Substitutions in a minibinder against a bacterial methyltransferase

The target is a predicted type 11 methyltransferase from bacteria, possibly one domain of it.

Target sequence: MTTENPYKDDTEDRKAARAMDEIVKTVFAPIYPLIAEQIKSKHGIVTGNCIDLGSGPAALSIALARITDLNLYALDQSVHSYAIATANIEEQGLAERITPVRGNVEDMPFDDNYADLIVSRGSVFFWEDLKAAFNEIYRVLKPGGKTHIGGGFGSAELKKSIFMEMAKKDGEFAQKSKGRMNPENMKRIKTALNNSHASQYDMTQSDAGFWIHITKE

Starting binder sequence: MTFSEILAMMKFSSKLRRYRASGRSSEPLRIDVRQFASQAGMPEEELKRLLRRLARENGVRIRF

Here is the predicted structure of the unmutated complex.
């Protein structure tokens, strides 16, 4: 019996997912409880189904589970992020509250009108087909459901603190982070929204980041 | 590994999954380097070097 080469599938995706988990658990850790509180306060949704898109290590899902009675689905297409999220959820004793799901935002494994709340932090810039993704978000969102999709840091103070800490590890972090929030990337998102079924939305921008709130009647 | 490299590696993995699912392995994976660099927050030349390494390690041909 031949065994597979164990190094053939040892990819940079696994290394990147582990590196992201470390950053999320250390430098970025304070943002998730704050963002979760802001989501709860703004939308008032504390029960029902919530989907966390591009959930990575599941830090936002975990933070939401601690302050709500939501049934959470931590959606990510990476097998490595899925494995890390599963372990993090189990470590926190939240396996009955948060279900890790492998899937693509562009074709989600959920029925129409399933979610009361759809959240995402830091993933939208990387979705390949933004129009398909927003159409799927709209399809899965219940009438009257809410979204909180964006790239916020919770507060300007936390953003500044995180940028200072990351600069110790990566001297170009601040400049490169500003480059990702450029007008072209924001225009791509707005164009996709306007050309999708999710064309009724509000987008807030501040020193702390941005958030997309889709309306479905 | 820098934060921008982490993001770029994750985005490449997403593109690679989509490419492999397409069944068009005889064609190179086409990458819009300017858009990718903007999304990852990396200079284009730095990104090209990273992507060539990732493509080599994953046995996939790429085109910019």

All structures and binding outcomes here are computed, and none has been checked by experiment.

Trial 1. The starting binder is the first working design. What does S38N do in its helix 2, where the serine hydrogen-bonds to target N182 and N185?

Prediction: The calculation shows no clear preference, so S38 stays. Asparagine keeps the backbone bond to target N185 and trades the side-chain bonds for one to E184, apparently an even exchange.

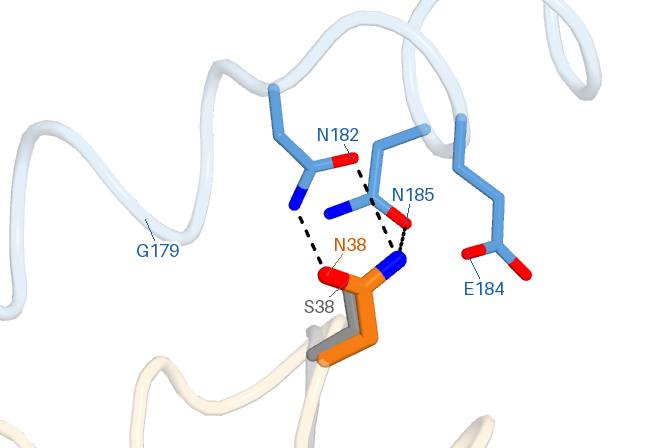
S38N near target N182, E184 and N185, with the old side chain gray, the new one orange and target residues blue. These views use one predicted model apiece and draw its polar contacts as dashes; the text goes by what most predictions agree on, which may be fewer bonds.

Trial 2. Binder N58, in helix 3, only grazes target T11. How does N58K fare?

Prediction: Predicted affinity falls. The lysine forms a salt bridge with target D13, while binder R17 loses its own bridge to that residue and binder S13 stops resting against it. The new pair may simply displace existing contacts.

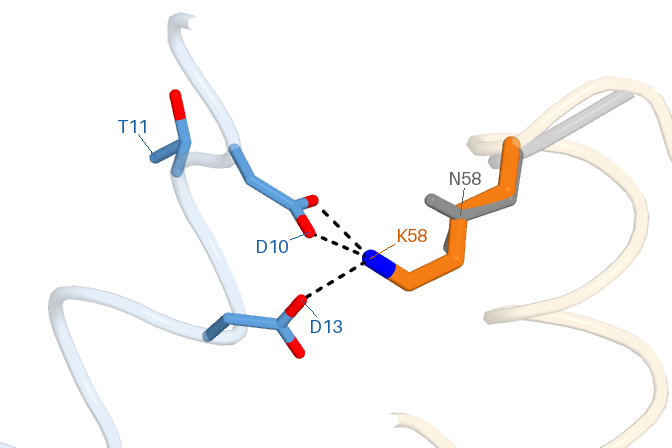
N58K beside target D10, T11 and D13.

Trial 3. What follows from M1P, at the binder's first residue, which lies against target K15 and A19?

Prediction: The calculation disfavors it. Proline hardly reaches target A19, so the longer, flexible methionine probably covers this helix surface better. Binder R17 also loses contact with target D13 and S78.

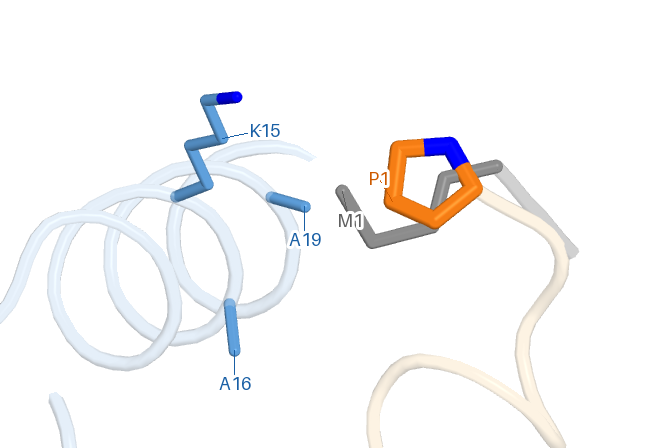
M1P beside target K15, A16 and A19.

Trial 4. Binder S14, in helix 1, hydrogen-bonds to target Q77. What is the effect of S14T?

Prediction: Predicted affinity falls. Threonine retains a hydroxyl but loses the bond, and binder R17 again parts from target D13 and S78. The added methyl group may turn the hydroxyl away from its partner.

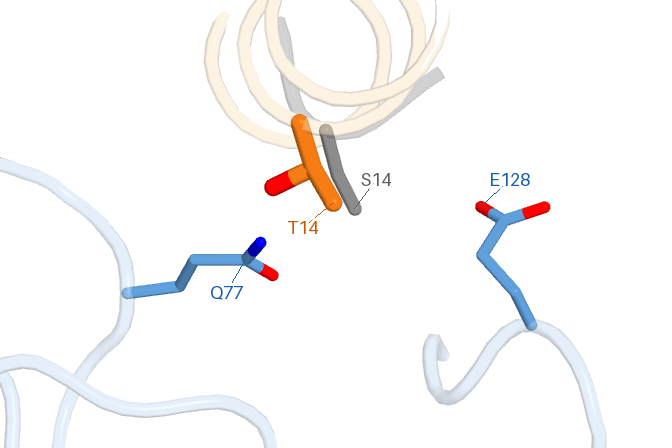
S14T with target Q77 and E128.

Trial 5. How does K15N/Q35N/S38R/A40E compare? Binder K15, in helix 1, pairs with target E128. In helix 2, Q35 hydrogen-bonds to target R188, S38 to target N182 and N185, and the A40 backbone to target R180.

Prediction: The set is strongly disfavored by the calculation. Binder R38 and E40 form salt bridges with target E184 and R180, but both shorter asparagines scarcely reach their partners. Binder F3, S4 and L7 all lose target R180, which may outweigh the new bridges, though no single substitution can be blamed.

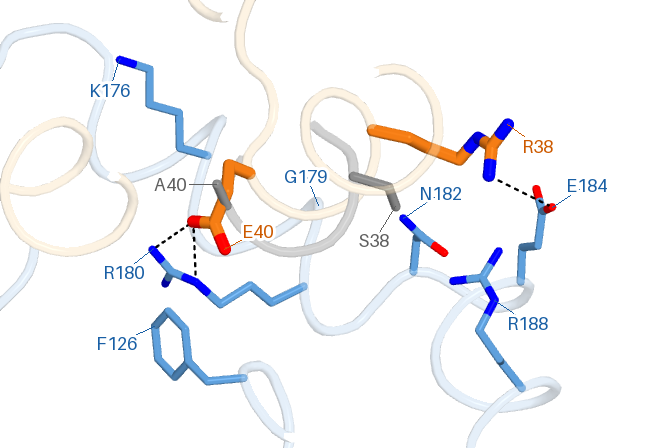
S38R/A40E among target R180, N182, E184 and R188.

Trial 6. Binder G41 sits in the loop after helix 2, brushing target K176 and R180. What happens with G41H?

Prediction: Predicted affinity falls sharply. Histidine bonds to the backbone of target Q175 and leans on K176 and G179, but binder S38 loses a bond to target N185 and binder E46 its bridge to target K176. This turn may need glycine's small size or backbone freedom.

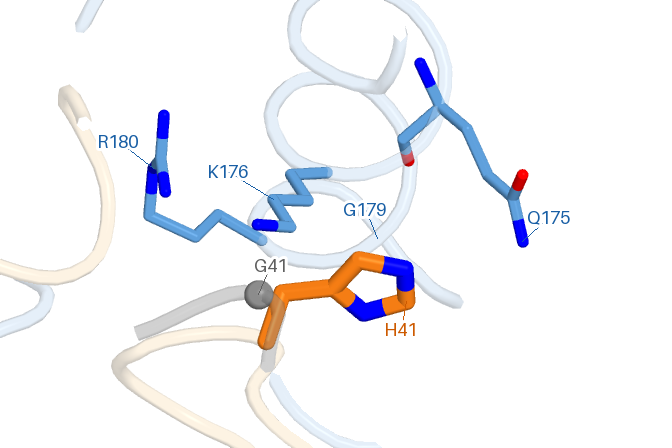
G41H near target Q175, K176, G179 and R180.

Trial 7. What does K11E/S13I/S38N/N58L do? In helix 1, K11 touches target F126 and pairs with target E128, and S13 hydrogen-bonds to target D13. Binder S38 bonds to target N182 and N185, and binder N58 grazes target T11.

Prediction: The calculation strongly disfavors it and finds no reliable bound arrangement. A glutamate facing target E128 and a nonpolar residue facing target D13 are plausible causes, but there are no contacts to confirm either.

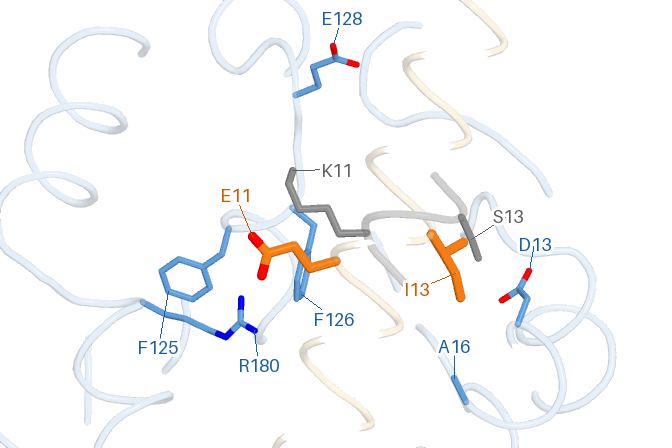
K11E/S13I with target D13, F126 and E128.

Trial 8. How does K11F fare, replacing the lysine that meets target F126 and E128?

Prediction: Predicted affinity falls. Phenylalanine still touches target F126, and binder R18 takes over the salt bridge to target E128. Helix 1 even gains hydrogen bonds, so the contacts do not explain the result. The rigid ring may fit poorly here.

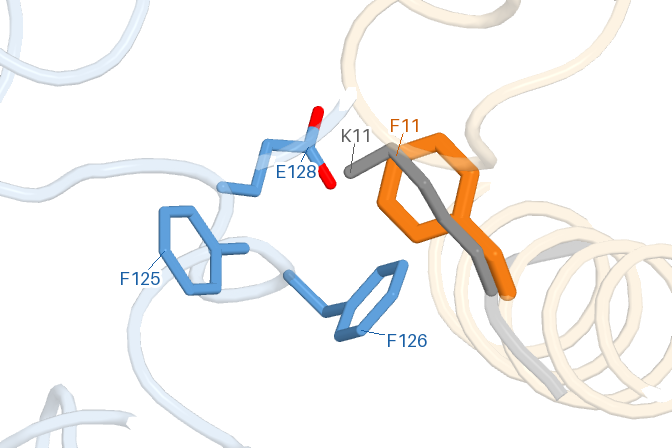
K11F beside target F125, F126 and E128.

Trial 9. What comes of M9Q/R18Y/A40G/G41R? In helix 1, M9 lies against target E12 and A16, while R18 pairs with target E106 and touches target E128. The binder's A40 backbone bonds to target R180, and its G41 brushes target K176 and R180.

Prediction: Predicted affinity falls steeply, and the binder cannot be placed with confidence. Losing a salt bridge, a nonpolar contact and the loop glycine could each contribute.

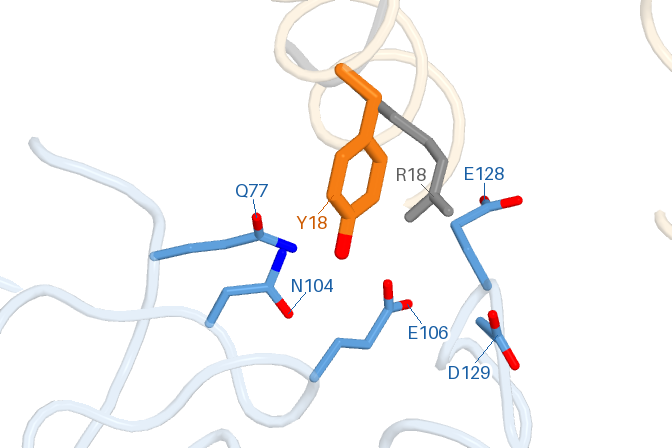
R18Y, with the variant laid onto the earlier design's pose, near target Q77, E106 and E128.

Trial 10. Binder A40, in helix 2, holds target R180 through a backbone hydrogen bond. What does A40L do?

Prediction: Predicted affinity rises, and A40L enters the working design. The bond to target R180 remains. Binder F3 and S38 gain backbone bonds to target D170 and N182, respectively, while contacts with target M166 and S78 lapse. Leucine may fill space near target F126 and settle its neighbors.

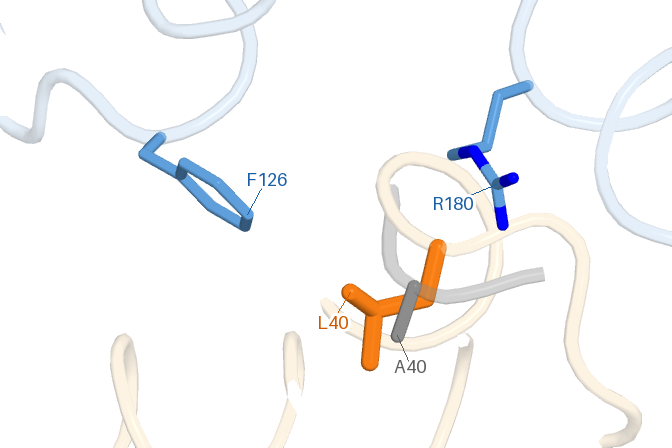
A40L with target F126 and R180.

Trial 11. Binder K11 now touches target F126, bonds to its backbone and pairs with target E128. What is the effect of K11M?

Prediction: Predicted affinity holds about level, and the lysine stays. Methionine keeps only the nonpolar contact with target F126, while binder R34 gains a bridge to target E184. A flexible, unbranched chain may matter more here than charge.

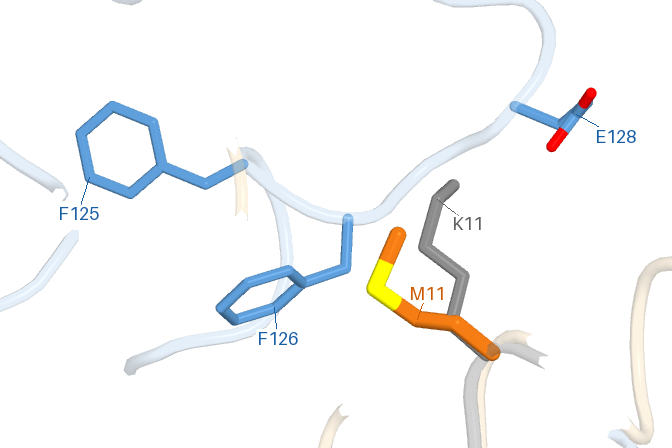
K11M beside target F125, F126 and E128.

Trial 12. With L40 in place, binder S38 bonds to target N182 and, through its backbone, to both N182 and N185. How does S38N fare in this setting?

Prediction: The calculation rates the two about equally, leaving the working design unchanged. Asparagine adds hydrogen bonds to target E184 and N185, and binder R34 pairs with target E184. Such polar contacts may gain little because they replace bonds to water.

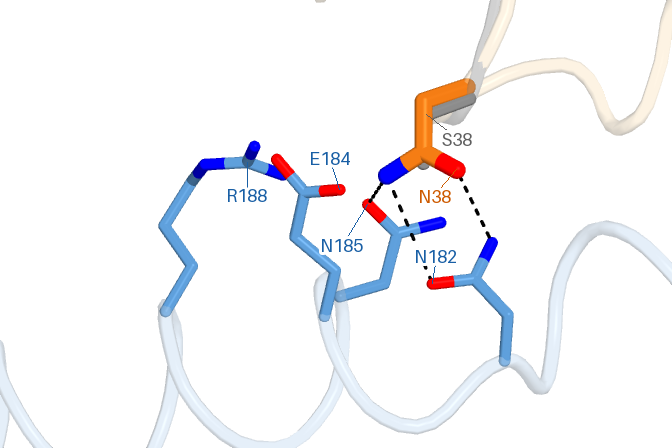
S38N among target N182, E184, N185 and R188.

Trial 13. Binder Q39, in helix 2, hydrogen-bonds to the backbone of target F125. What happens with Q39R?

Prediction: The substitution is heavily disfavored by the calculation. Arginine bonds to the backbone of target W127 instead and brings its positive charge close to target R188, against which binder Q35 no longer rests. Repulsion and extra length are likely reasons.

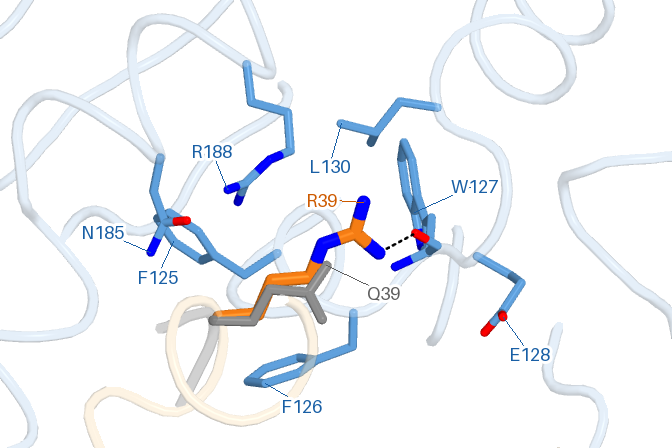
Q39R near target F125, W127 and R188.

Trial 14. How does K11M/F36M/S38N/E57R compare? Binder K11 meets target F126 and E128, and binder S38 bonds to target N182 and N185. In helix 2, F36 has no consistent target contact, and in helix 3, E57 sits near the similarly charged target E12.

Prediction: The calculation favors the set, and all four join the working design. Binder R57 forms a salt bridge with target E12, though it also nears the positive target K15. Binder M11 rests on target F126, binder N38 and R34 engage target E184, and binder M36 still has no steady partner. Since K11M and S38N are each neutral alone, the charge reversal is a plausible cause, but F36M or a joint effect cannot be excluded.

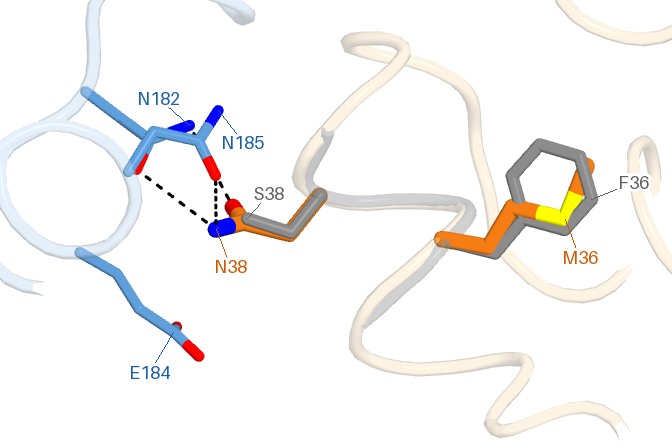
S38N/F36M with target N182, E184 and N185.

Trial 15. What does S14Q/R18N/Q35E/N38Y do? On the binder, S14 bonds to target Q77, R18 meets target E106 and E128, Q35 lies against target R188, and N38 bonds to target N182, E184 and N185.

Prediction: Predicted affinity falls. Binder Q14 bonds to the backbone of target F126, N18 bonds to target E128, E35 pairs with target R188, and Y38 leans on target E184. Together these apparently fail to repay the lost bonds to target Q77 and N185 and salt bridges to target E106 and E184.

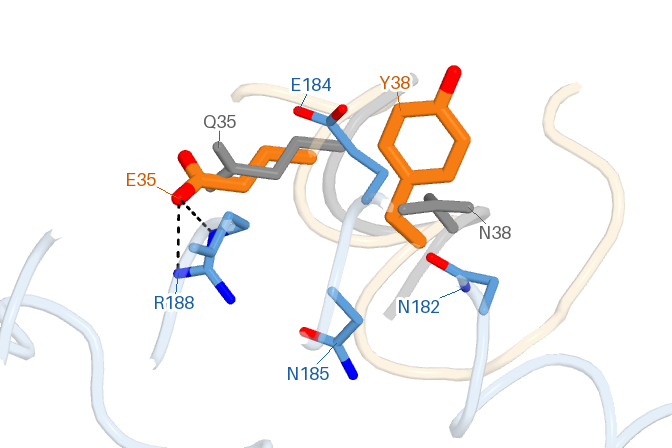
N38Y/Q35E among target N182, E184, N185 and R188.

Trial 16. What comes of M1L/L7M/R17E/Q39F? On the binder, M1 touches target K15, L7 target F126 and R180, and R17 target Q77. Binder Q39 bonds to the backbone of target F125 and touches target R188.

Prediction: Predicted affinity falls a long way. The first three positions keep their partners, and binder E17 adds a bridge to target R102. Binder F39 trades its hydrogen bond for contact with target F125, F126 and R180, while backbone bonds from binder N38 and L40 to target N182 and R180 disappear. The ring may displace helix 2, although its effect is not isolated.

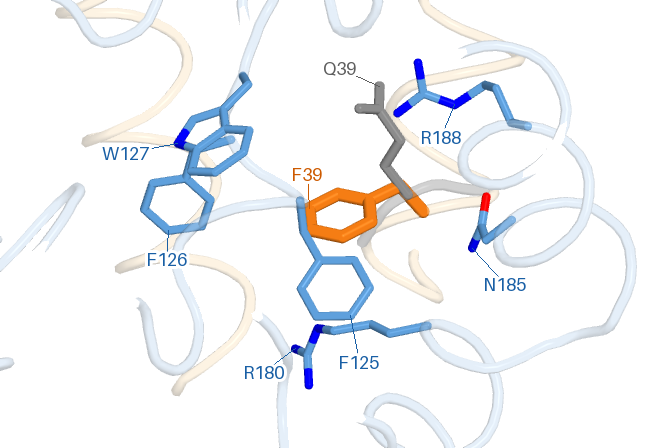
Q39F near target F125, F126, R180 and R188.

The best design by prediction carries K11M/F36M/S38N/A40L/E57R: MTFSEILAMMMFSSKLRRYRASGRSSEPLRIDVRQMANQLGMPEEELKRLLRRLARRNGVRIRF

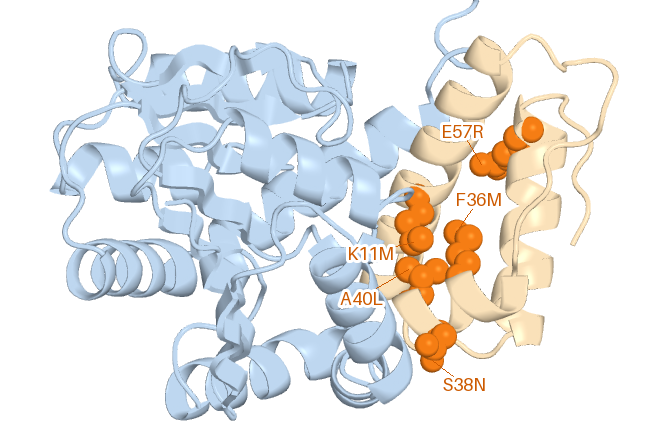
The final complex, with the target pale blue, the binder pale orange and side chains that differ from the start as orange spheres.

The predictions favor a binder with a nonpolar face on helix 1, where F3, I6, L7, M10 and M11 cover a target surface including A16, M20, I23, F28, F126 and F173. Position 11 accepts lysine or methionine more readily than phenylalanine, and position 1 does better with methionine than proline. Further along helix 1, the favored design has serine at 14 for target Q77 and positive residues at 15 and 18 for target E128 and E106.

Around helix 2, the calculation prefers glutamine at 39 for the backbone of target F125, leucine at 40 beside target F126 and R180, and glycine at 41, with either serine or asparagine at 38. Arginine at 57 appears to suit target E12, though it is tested only in combination. The predictions argue against bulk at 41, arginine at 39 near target R188, and substitutions that gain a salt bridge at the cost of established contacts, especially those around target R180.